Supplementary note: sequence changes in a 64-residue minibinder modelled against arylacetamide deacetylase

The target is arylacetamide deacetylase from Pentapetalae; the sequence used may be one domain of the protein.

Target sequence: MSEEPDTWLTDVADFSKVFISGDSAGGNIAHNLAVRLGAGSPELAPVLVRGYVLLAPYFGGTVKSKSEAEGPKEAFLNWELIDRFWRLSIPIGETTDHPLVNPFGPQSRSLEPLDLDPILVVMGGSDLLKDRAKDYAERLQNWGKDTQYVEFEGQQHGFFTINPNSEPATKLMQIIKTFVVEKST

Starting binder sequence: SFDFKIDDDGMASLTLSFDLKDDDGNVIFSFSVTIIIPVKGKNGKKIPVSEDDLKDLLLKILFN

Predicted structure:
Amino acid sequence: MSEEPDTWLTDVADFSKVFISGDSAGGNIAHNLAVRLGAGSPELAPVLVRGYVLLAPYFGGTVKSKSEAEGPKEAFLNWELIDRFWRLSIPIGETTDHPLVNPFGPQSRSLEPLDLDPILVVMGGSDLLKDRAKDYAERLQNWGKDTQYVEFEGQQHGFFTINPNSEPATKLMQIIKTFVVEKST
Amino acid sequence: SFDFKIDDDGMASLTLSFDLKDDDGNVIFSFSVTIIIPVKGKNGKKIPVSEDDLKDLLLKILFN
Repeated sequence: MSEEPDTWLTDVADFSKVFISGDSAGGNIAHNLAVRLGAGSPELAPVLVRGYVLLAPYFGGTVKSKSEAEGPKEAFLNWELIDRFWRLSIPIGETTDHPLVNPFGPQSRSLEPLDLDPILVVMGGSDLLKDRAKDYAERLQNWGKDTQYVEFEGQQHGFFTINPNSEPATKLMQIIKTFVVEKST
Repeated sequence: SFDFKIDDDGMASLTLSFDLKDDDGNVIFSFSVTIIIPVKGKNGKKIPVSEDDLKDLLLKILFN
């Protein structure tokens, strides 16, 4: 930096407008943070989380969703890979119905009474996890949560990482920025 | 691994990436978590945002 910074500008990072995003298993993590922190993130005060972006969230369950059972057949993230991820990630003696894996499992607390900050859910339409994520978003919407679901027809799991300069990835970045601006006010 | 960015629209982000490896050390899955914070600029300059402050916040959120 060739100039002395303006010292009052260094205090303008706005920690009252924090957003958390996660992709794949990180999207699962972001969901669980939304539940743990609760609306207004009181344990983080004066830091304020305003919303969460779940990119292709990696939710599980012992009962397969329709997309997990039937395809799409062109999915890059196939069932063998999904199953392998869970075998490597879940402690011995646990299943994919664990509350941290399946937000609607038999041991999972109900999300209906919770006060949650806004959540944006994004999926590729050719992702095997899409129906599980869509069901997640629809349940939250039906319970009156501020939840948006966006599906990119024909896009694979992780399309925004695989082809970050593609038209769909560029459109996704615009959607995220709009979400951030709208929920910061 | 950590990746810090400030974009042209005034959004700072810090991404923590995770790799799941097989027994031979090959990466078989990757995923990430990102903090996004608006950064106000006054004279058109991007405001410095401490990467360490964002790292501290992200680690507190994830592990606290």

Every structure and outcome described here is computed by a structure prediction model, and none has been tested in the laboratory.

The first design carries aspartate in place of Ile61, in the binder's C-terminal helix. It comes out behind the starting design in the prediction, so the starting design remains the running best. Ile61 packs against Ile20, Leu33 and Leu44 of the target, and its backbone hydrogen-bonds to target Arg36. Asp61 keeps the backbone bond and adds a salt bridge with Arg36, but it retains only Leu33 from the greasy patch and sits near the like-charged target Glu43. The likely reason is that a charged group is poorly suited to a largely nonpolar pocket.

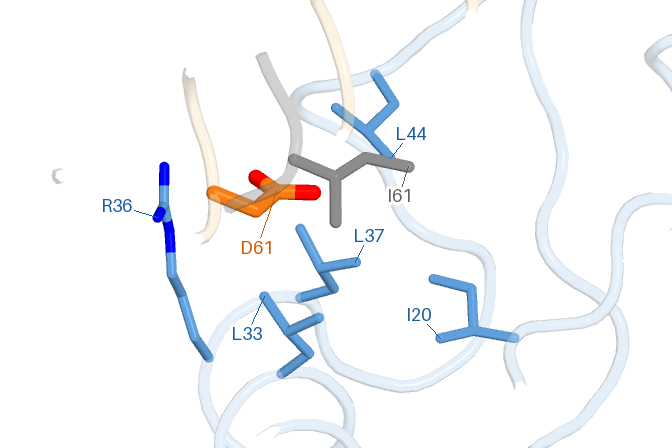
Close-up of aspartate in place of Ile61, with the old side chain in gray, the new one in orange and target residues Ile20, Leu33, Arg36, Leu37 and Leu44 in blue. Here and below, any dashes link polar atoms that lie close in one sampled model; only those that persist from model to model count as bonds in the text.

The next design combines asparagine in place of Asp9, glycine in place of Phe29, asparagine in place of Val33 and valine in place of Ile35. Together these mutations are predicted to impair binding, and none is kept. Asp9 forms a salt bridge with target Lys177, which Asn9 replaces with a hydrogen bond; the neighbouring salt bridge from binder Asp7 to Lys177 also disappears. Phe29 rests on target Leu81 and Phe85, whereas Gly29 has no steady contact. Asn33 still packs on target Gly26 and Ile29 and gains hydrogen bonds to the backbone of Ser21 and Gly26. Position 35 touches the target only lightly in either form. Loss of the Phe29 aromatic ring may contribute, but the mutations are not separated.

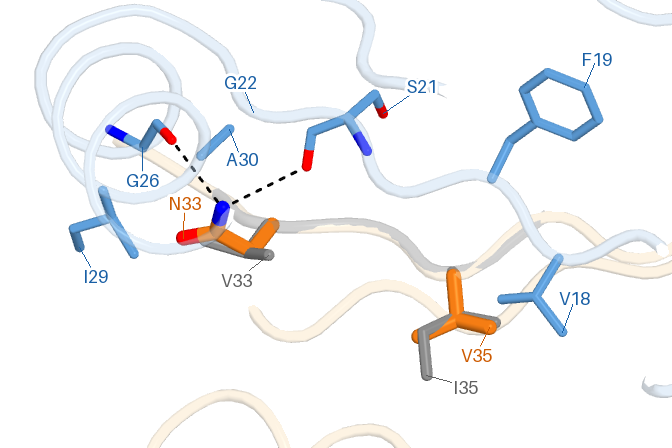
Close-up of asparagine in place of Val33 and valine in place of Ile35, with target residues Val18, Phe19, Ser21, Gly22, Gly26, Ile29 and Ala30.

Leucine in place of Ile61 returns to the helix position already seen with aspartate. This design is level with the running best in the prediction, and the running best keeps Ile61. Leu61 holds the contacts of Ile61 with target Ile20, Leu33 and Leu44, reaches Leu37 as well, and preserves the backbone hydrogen bond to Arg36. The two side chains are similar in size and equally nonpolar, which probably explains the tie.

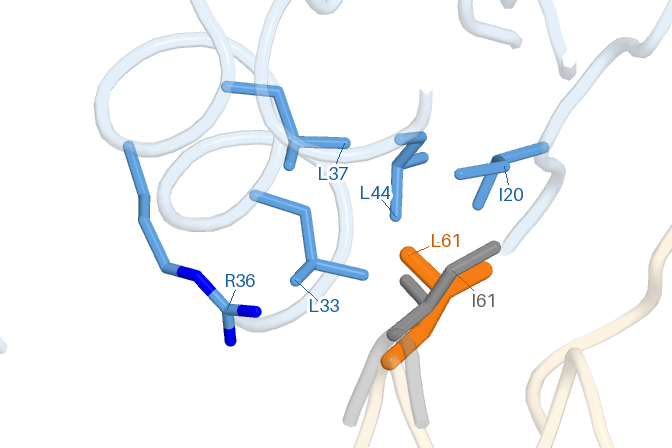
Close-up of leucine in place of Ile61, with target residues Ile20, Leu33, Arg36, Leu37 and Leu44.

Serine in place of Thr34 and valine in place of Ile35 are both small changes in the binder's third strand. The prediction shows no real difference from the running best, which is retained. Residue 34 pairs with target Ser21 through its backbone before and after. Val35 still grazes target Phe19 but no longer Val18. Elsewhere, Ser32 loses a backbone hydrogen bond to target Asp23, while Leu57 gains contact with Val18. Because the pairing at position 34 is made by the backbone, it plausibly tolerates this change of side chain.

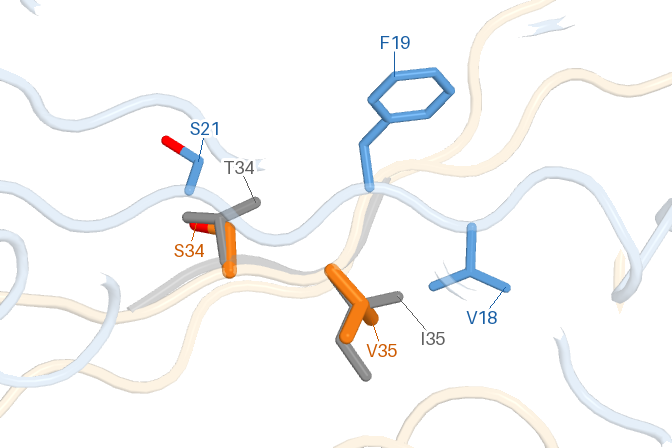
Close-up of serine in place of Thr34 and valine in place of Ile35, with target residues Val18, Phe19 and Ser21.

Another design has valine in place of Ile36, tyrosine in place of Ile37 and glutamate in place of Lys42. It comes out behind in the prediction, and the running best does not change. Val36 keeps the backbone pairing with target Phe19, and residue 42 has no steady target contact in either form. Ile37 packs against target Ala13, Asp14, Phe15 and Val18; Tyr37 keeps all of these except Asp14, which binder Pro38 now touches. Farther away, Asp9 no longer packs on Lys177, nor Met11 on Val180. The bulkier, more polar tyrosine may suit this spot less well than isoleucine, though the design does not isolate it.

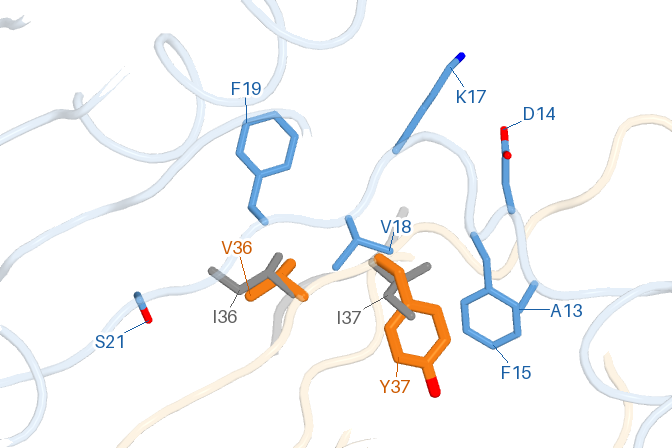
Close-up of tyrosine in place of Ile37 and valine in place of Ile36, with target residues Ala13, Asp14, Phe15, Lys17, Val18, Phe19 and Ser21.

Glutamine in place of Val33 is a single mutation in the middle of the third strand. It is predicted to impair binding, and Val33 stays. Gln33 still lies against target Gly26 and Ile29, and its side chain adds a hydrogen bond to the backbone of Gly26. Nearby, binder Phe29 gives up target Leu81 for Ser24 and Tyr58. One inference is that burying a polar side chain beside Ile29 costs more than the new hydrogen bond returns.

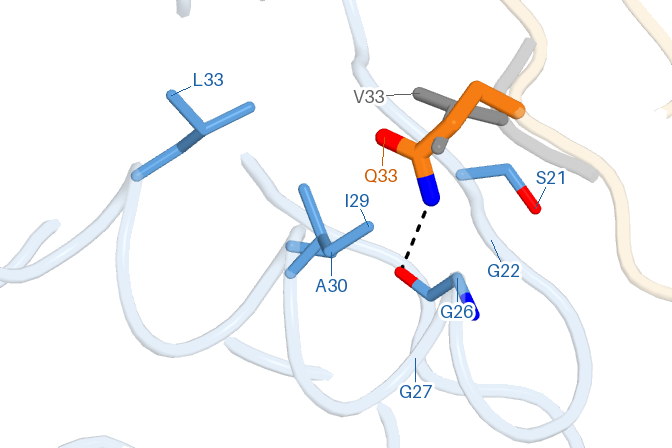
Close-up of glutamine in place of Val33, with target residues Ser21, Gly22, Gly26, Gly27, Ile29, Ala30 and Leu33.

The following design places glutamine in place of Phe31, aspartate in place of Ser32 and glutamine in place of Lys45. It falls far behind in the prediction, and all three original residues remain. Gln31 still packs on target Ala25, and residue 45 has no steady contact before or after. Ser32 pairs with target Asp23 through its backbone and makes further hydrogen bonds to it; Asp32 keeps only the pairing and brings a second negative charge close to Asp23. A new salt bridge between binder Asp22 and target Arg84 does not rescue the design. Repulsion between the two acids is a likely contributor, although the mutations come together.

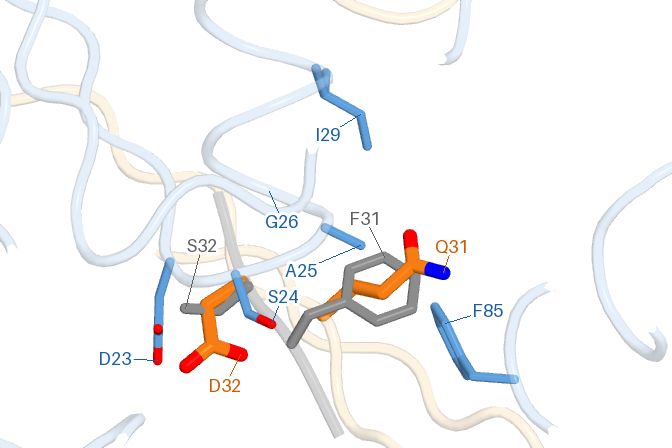
Close-up of aspartate in place of Ser32 and glutamine in place of Phe31, with target residues Asp23, Ser24, Ala25, Gly26, Ile29 and Phe85.

Valine in place of Leu57 shortens a helix side chain that packs on target Phe15 and Val47. The prediction puts this design on a par with the running best, and Leu57 is kept. Val57 makes the same contacts. Around it, Ile35 gains Val18 and Ile20, and Pro38 gains Val180 while losing its backbone pairing with Asp14. Valine is smaller but still nonpolar, which may be enough here.

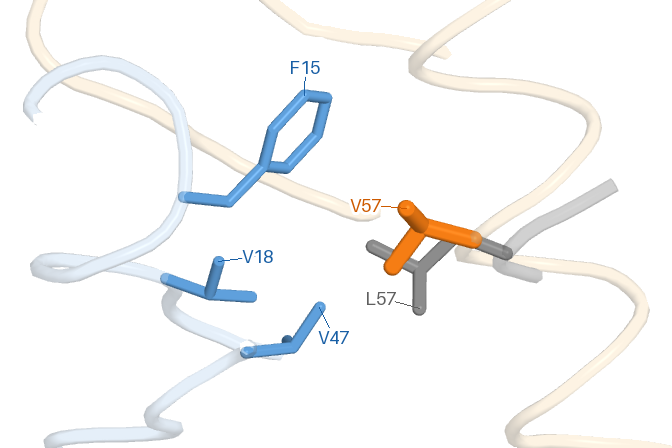
Close-up of valine in place of Leu57, with target residues Phe15, Val18 and Val47.

Arginine in place of Lys60 and glutamate in place of Leu62 alter the end of the helix. The pair comes out behind in the prediction and is not carried forward. Arg60 still packs on target Leu44, as Lys60 does, and its side chain adds a hydrogen bond to that residue's backbone. Leu62 lightly touches target Ile29, Leu33 and Arg36; Glu62 has no steady contact. Replacing a nonpolar edge with a charge may account for the result, but the pair is not split.

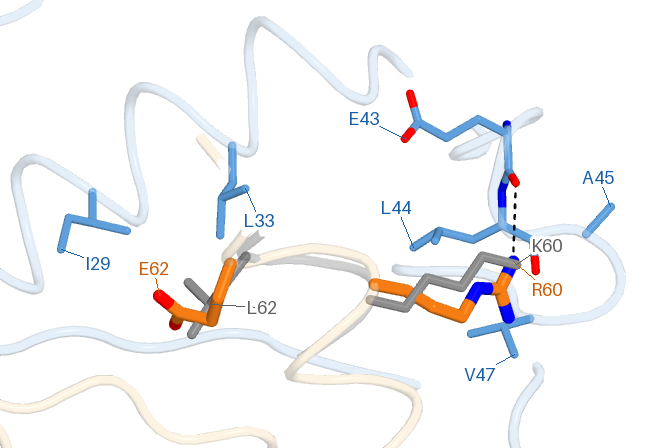
Close-up of arginine in place of Lys60 and glutamate in place of Leu62, with target residues Ile29, Leu33, Glu43, Leu44, Ala45 and Val47.

Next come valine in place of Leu20, alanine in place of Ser32, methionine in place of Leu57 and isoleucine in place of Lys60. As a group they are predicted to impair binding, so the running best stands. Val20 holds on to target Phe85 but loses Leu88. Ala32 keeps its backbone bonds to Asp23 and loses the one made by the serine side chain. Met57 retains Phe15 and Val47 and adds Val18, while Ile60 makes only slight contact with Leu44 and binder Leu54 comes away from Phe15. The shorter side chain at position 20 and the missing hydroxyl at position 32 are both plausible causes.

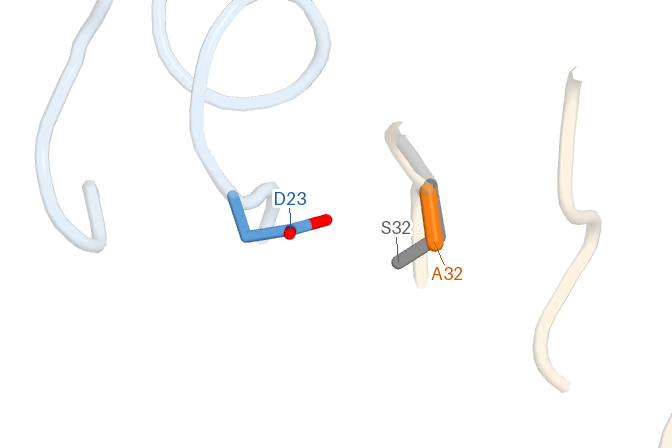
Close-up of alanine in place of Ser32, with target residue Asp23.

Another group has proline in place of Ser32, valine in place of Thr34, alanine in place of Leu57 and valine in place of Ile61. It falls far behind in the prediction, and none of it is retained. The model cannot settle on a trustworthy placement for this binder, so its new contacts cannot be compared with the old. In the running best, Ser32 and Thr34 pair with target Asp23 and Ser21 through their backbones, while Leu57 and Ile61 fill nonpolar surface. Proline is generally a poor fit within a paired strand, which may be part of the problem.

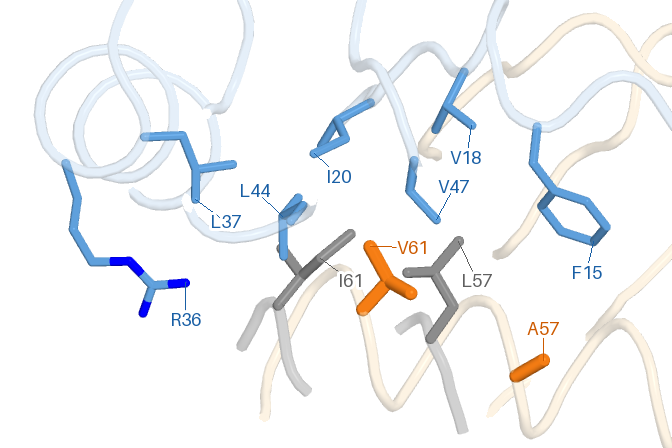
Close-up of valine in place of Ile61 and alanine in place of Leu57, with the variant laid onto the earlier design's pose and target residues Phe15, Val18, Ile20, Arg36, Leu37, Leu44 and Val47.

Leucine in place of Ile47 is a single mutation in the loop before the helix. It comes out ahead in the prediction and becomes the running best, so Leu47 is carried forward. The contacts do not explain the gain: Ile47 only grazes target Val12, Leu47 only grazes Asp11, and binder Pro38 loses its backbone pairing with Asp14.

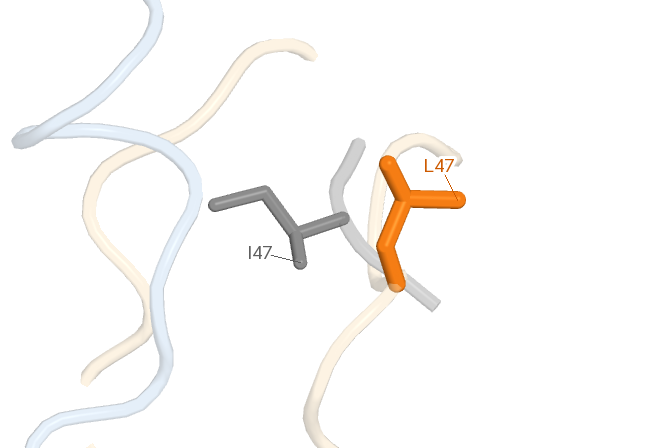
Close-up of leucine in place of Ile47, with the old binder laid onto the new pose; no target residue is close enough to be drawn.

Building on Leu47, a design adds phenylalanine in place of Met11, isoleucine in place of Leu20, threonine in place of Ser30 and lysine in place of Asp53. The set is predicted to improve binding, and all four mutations enter the running best. Met11 packs on target Val180; Phe11 does too and also covers Lys177. Ile20 touches both Phe85 and Leu88, where Leu20 in the previous running best touches only Phe85. Residue 30 has no steady contact in either form, and Lys53 lightly meets Phe15. Broader nonpolar contact at positions 11 and 20 may help, but no single mutation can be credited.

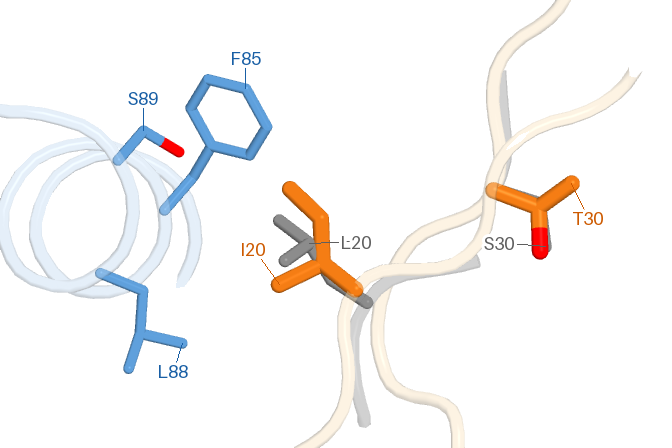
Close-up of isoleucine in place of Leu20 and threonine in place of Ser30, with target residues Phe85, Leu88 and Ser89.

Asparagine in place of Asp9, alanine in place of Ile37, methionine in place of Pro48 and threonine in place of Ile61 are tried together. This design falls far behind in the prediction, and the running best is unchanged. Asn9 hydrogen-bonds to Lys177 but lacks the salt bridge, and Asp7 loses its own. Ala37 makes only light contact with the target, and Met48 loses the backbone pairing of Pro48 with Ala13. Thr61 barely reaches Leu33, Leu37 and Leu44 and gives up the backbone bond to Arg36. Less nonpolar packing at positions 37 and 61 is a reasonable partial explanation.

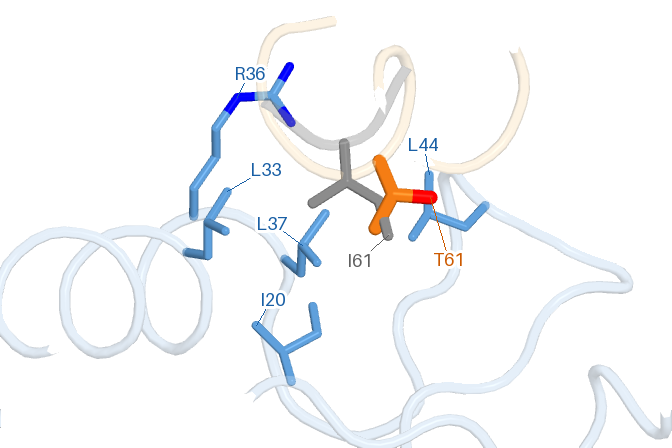
Close-up of threonine in place of Ile61, with target residues Ile20, Leu33, Arg36, Leu37 and Leu44.

A further design contains valine in place of Ile28, leucine in place of Ile37 and isoleucine in place of Lys46. It comes out ahead in the prediction, and all three mutations are carried forward. Val28 stays on target Arg84 but leaves Leu88, which binder Phe29 now covers. Ile37 packs on Ala13, Asp14 and Phe15; Leu37 keeps Phe15 and turns to Lys17 and Val18. Pro38 gains Val180, and residue 46 has no steady target contact. Leucine remains a good nonpolar partner for Phe15 and Val18, though its share of the gain is unknown.

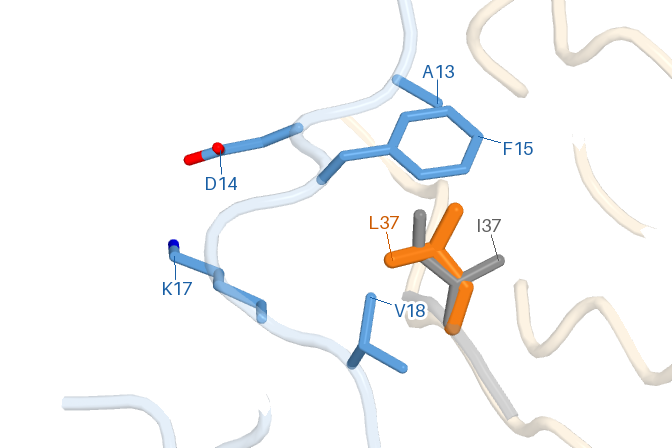
Close-up of leucine in place of Ile37, with target residues Ala13, Asp14, Phe15, Lys17 and Val18.

Glutamine in place of Leu16 and aspartate in place of Gly41 lie away from the interface. The pair is predicted to improve binding, and both mutations join the running best. Neither position has a steady target contact before or after, so the contacts offer no explanation.

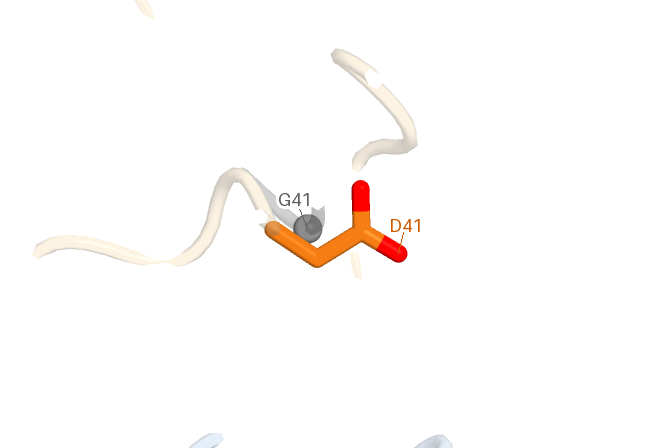
Close-up of aspartate in place of Gly41; no target residue is close enough to be drawn.

Tryptophan in place of Phe11, leucine in place of Phe31 and phenylalanine in place of Ile36 redistribute bulk across the sheet. The design comes out behind in the prediction, and the running best keeps its own residues. Trp11 stays on Val180 but loses Lys177. Leu31 trades Ile29 for Gly26 while holding Ala25. Phe36 keeps the backbone pairing with Phe19 and adds packing on Phe19, Ile176 and Val180. Meanwhile, Ser32 keeps its backbone pairing with Asp23 but loses its other hydrogen bonds to that residue. The added aromatic contact may not repay those losses.

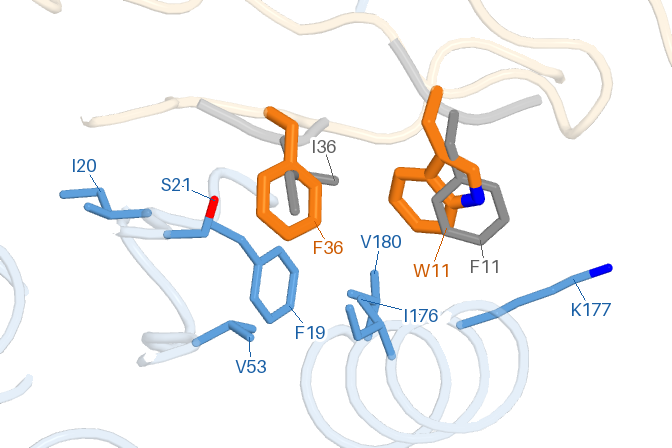
Close-up of phenylalanine in place of Ile36 and tryptophan in place of Phe11, with target residues Phe19, Ile20, Ser21, Val53, Ile176, Lys177 and Val180.

One more design joins phenylalanine in place of Ile20, glutamate in place of Lys45, glutamine in place of Leu57 and valine in place of Ile61. It falls far behind in the prediction, and none of its mutations is adopted. Phe20 keeps Phe85 and Leu88 and adds Ser89. Lys45 forms a salt bridge with target Asp11 in the running best, and Glu45 has no steady contact. Gln57 leaves Phe15, Val18, Leu44 and Val47 for Trp8 and Leu9, while Val61 exchanges its old partners, including Arg36, for Phe15. Putting polar glutamine in place of a buried leucine may help to dislodge the helix, but the four mutations are not separated.

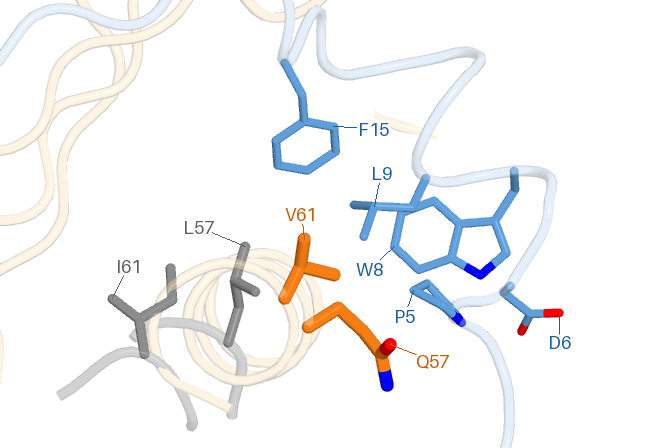
Close-up of valine in place of Ile61 and glutamine in place of Leu57, with the old binder laid onto the new pose and target residues Pro5, Asp6, Trp8, Leu9 and Phe15.

The overall best is therefore the design that gains Gln16 and Asp41 on top of Leu47, Phe11, Ile20, Thr30, Lys53, Val28, Leu37 and Ile46. It is far ahead of the starting design in the prediction.

Final binder sequence: SFDFKIDDDGFASLTQSFDIKDDDGNVVFTFSVTIILPVKDKNGKILPVSEDKLKDLLLKILFN

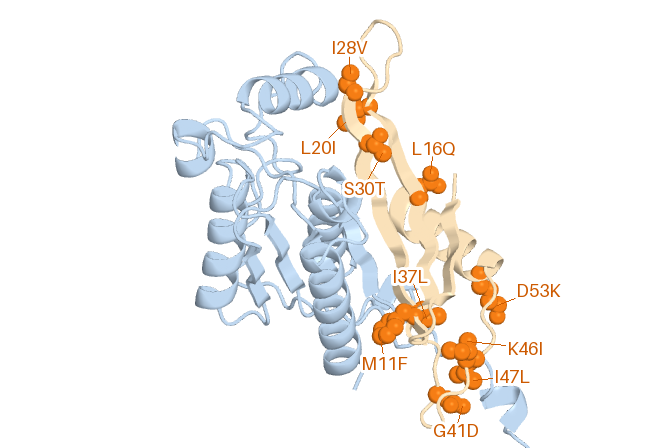
The whole final complex, with the target in pale blue, the binder in pale orange and the side chains that differ from the start shown as orange spheres.

Taken together, the predictions favor a binder that pairs one strand with the target's edge strand and lays a nonpolar helix face beside it. In the strand, Ser32, Thr34 and Ile36 pair through their backbones with target Asp23, Ser21 and Phe19. Serine is the best choice seen at position 32: aspartate, alanine and proline appear only in groups that fall behind, so an acid or a proline there is best avoided. Position 33 favors valine, since glutamine alone is predicted to impair binding. Position 37 seems to want a nonpolar side chain of middling size, as leucine belongs to a favored group and alanine and tyrosine to disfavored ones.

On the helix, position 61 needs a sizeable nonpolar residue against target Ile20, Leu33 and Leu44. Isoleucine and leucine are equivalent there, and aspartate alone is unfavorable. Position 57 accepts leucine or valine over Phe15 and Val47, while glutamine and alanine occur only in groups that fall far behind. At the other edge, phenylalanine at position 11 and isoleucine at position 20 suit Val180, Phe85 and Leu88, again judged only within a group.

Charge should complement the target: acids at positions 7 and 9 face Lys177, Asp22 faces Arg84, and Lys45 faces Asp11. Asparagine at position 9 and glutamate at position 45 appear only in disfavored groups. Finally, leucine at position 47 is favored on its own, and the changes at positions 16 and 41 are favored as a pair, without contacts that explain why; these are observations to test rather than rules.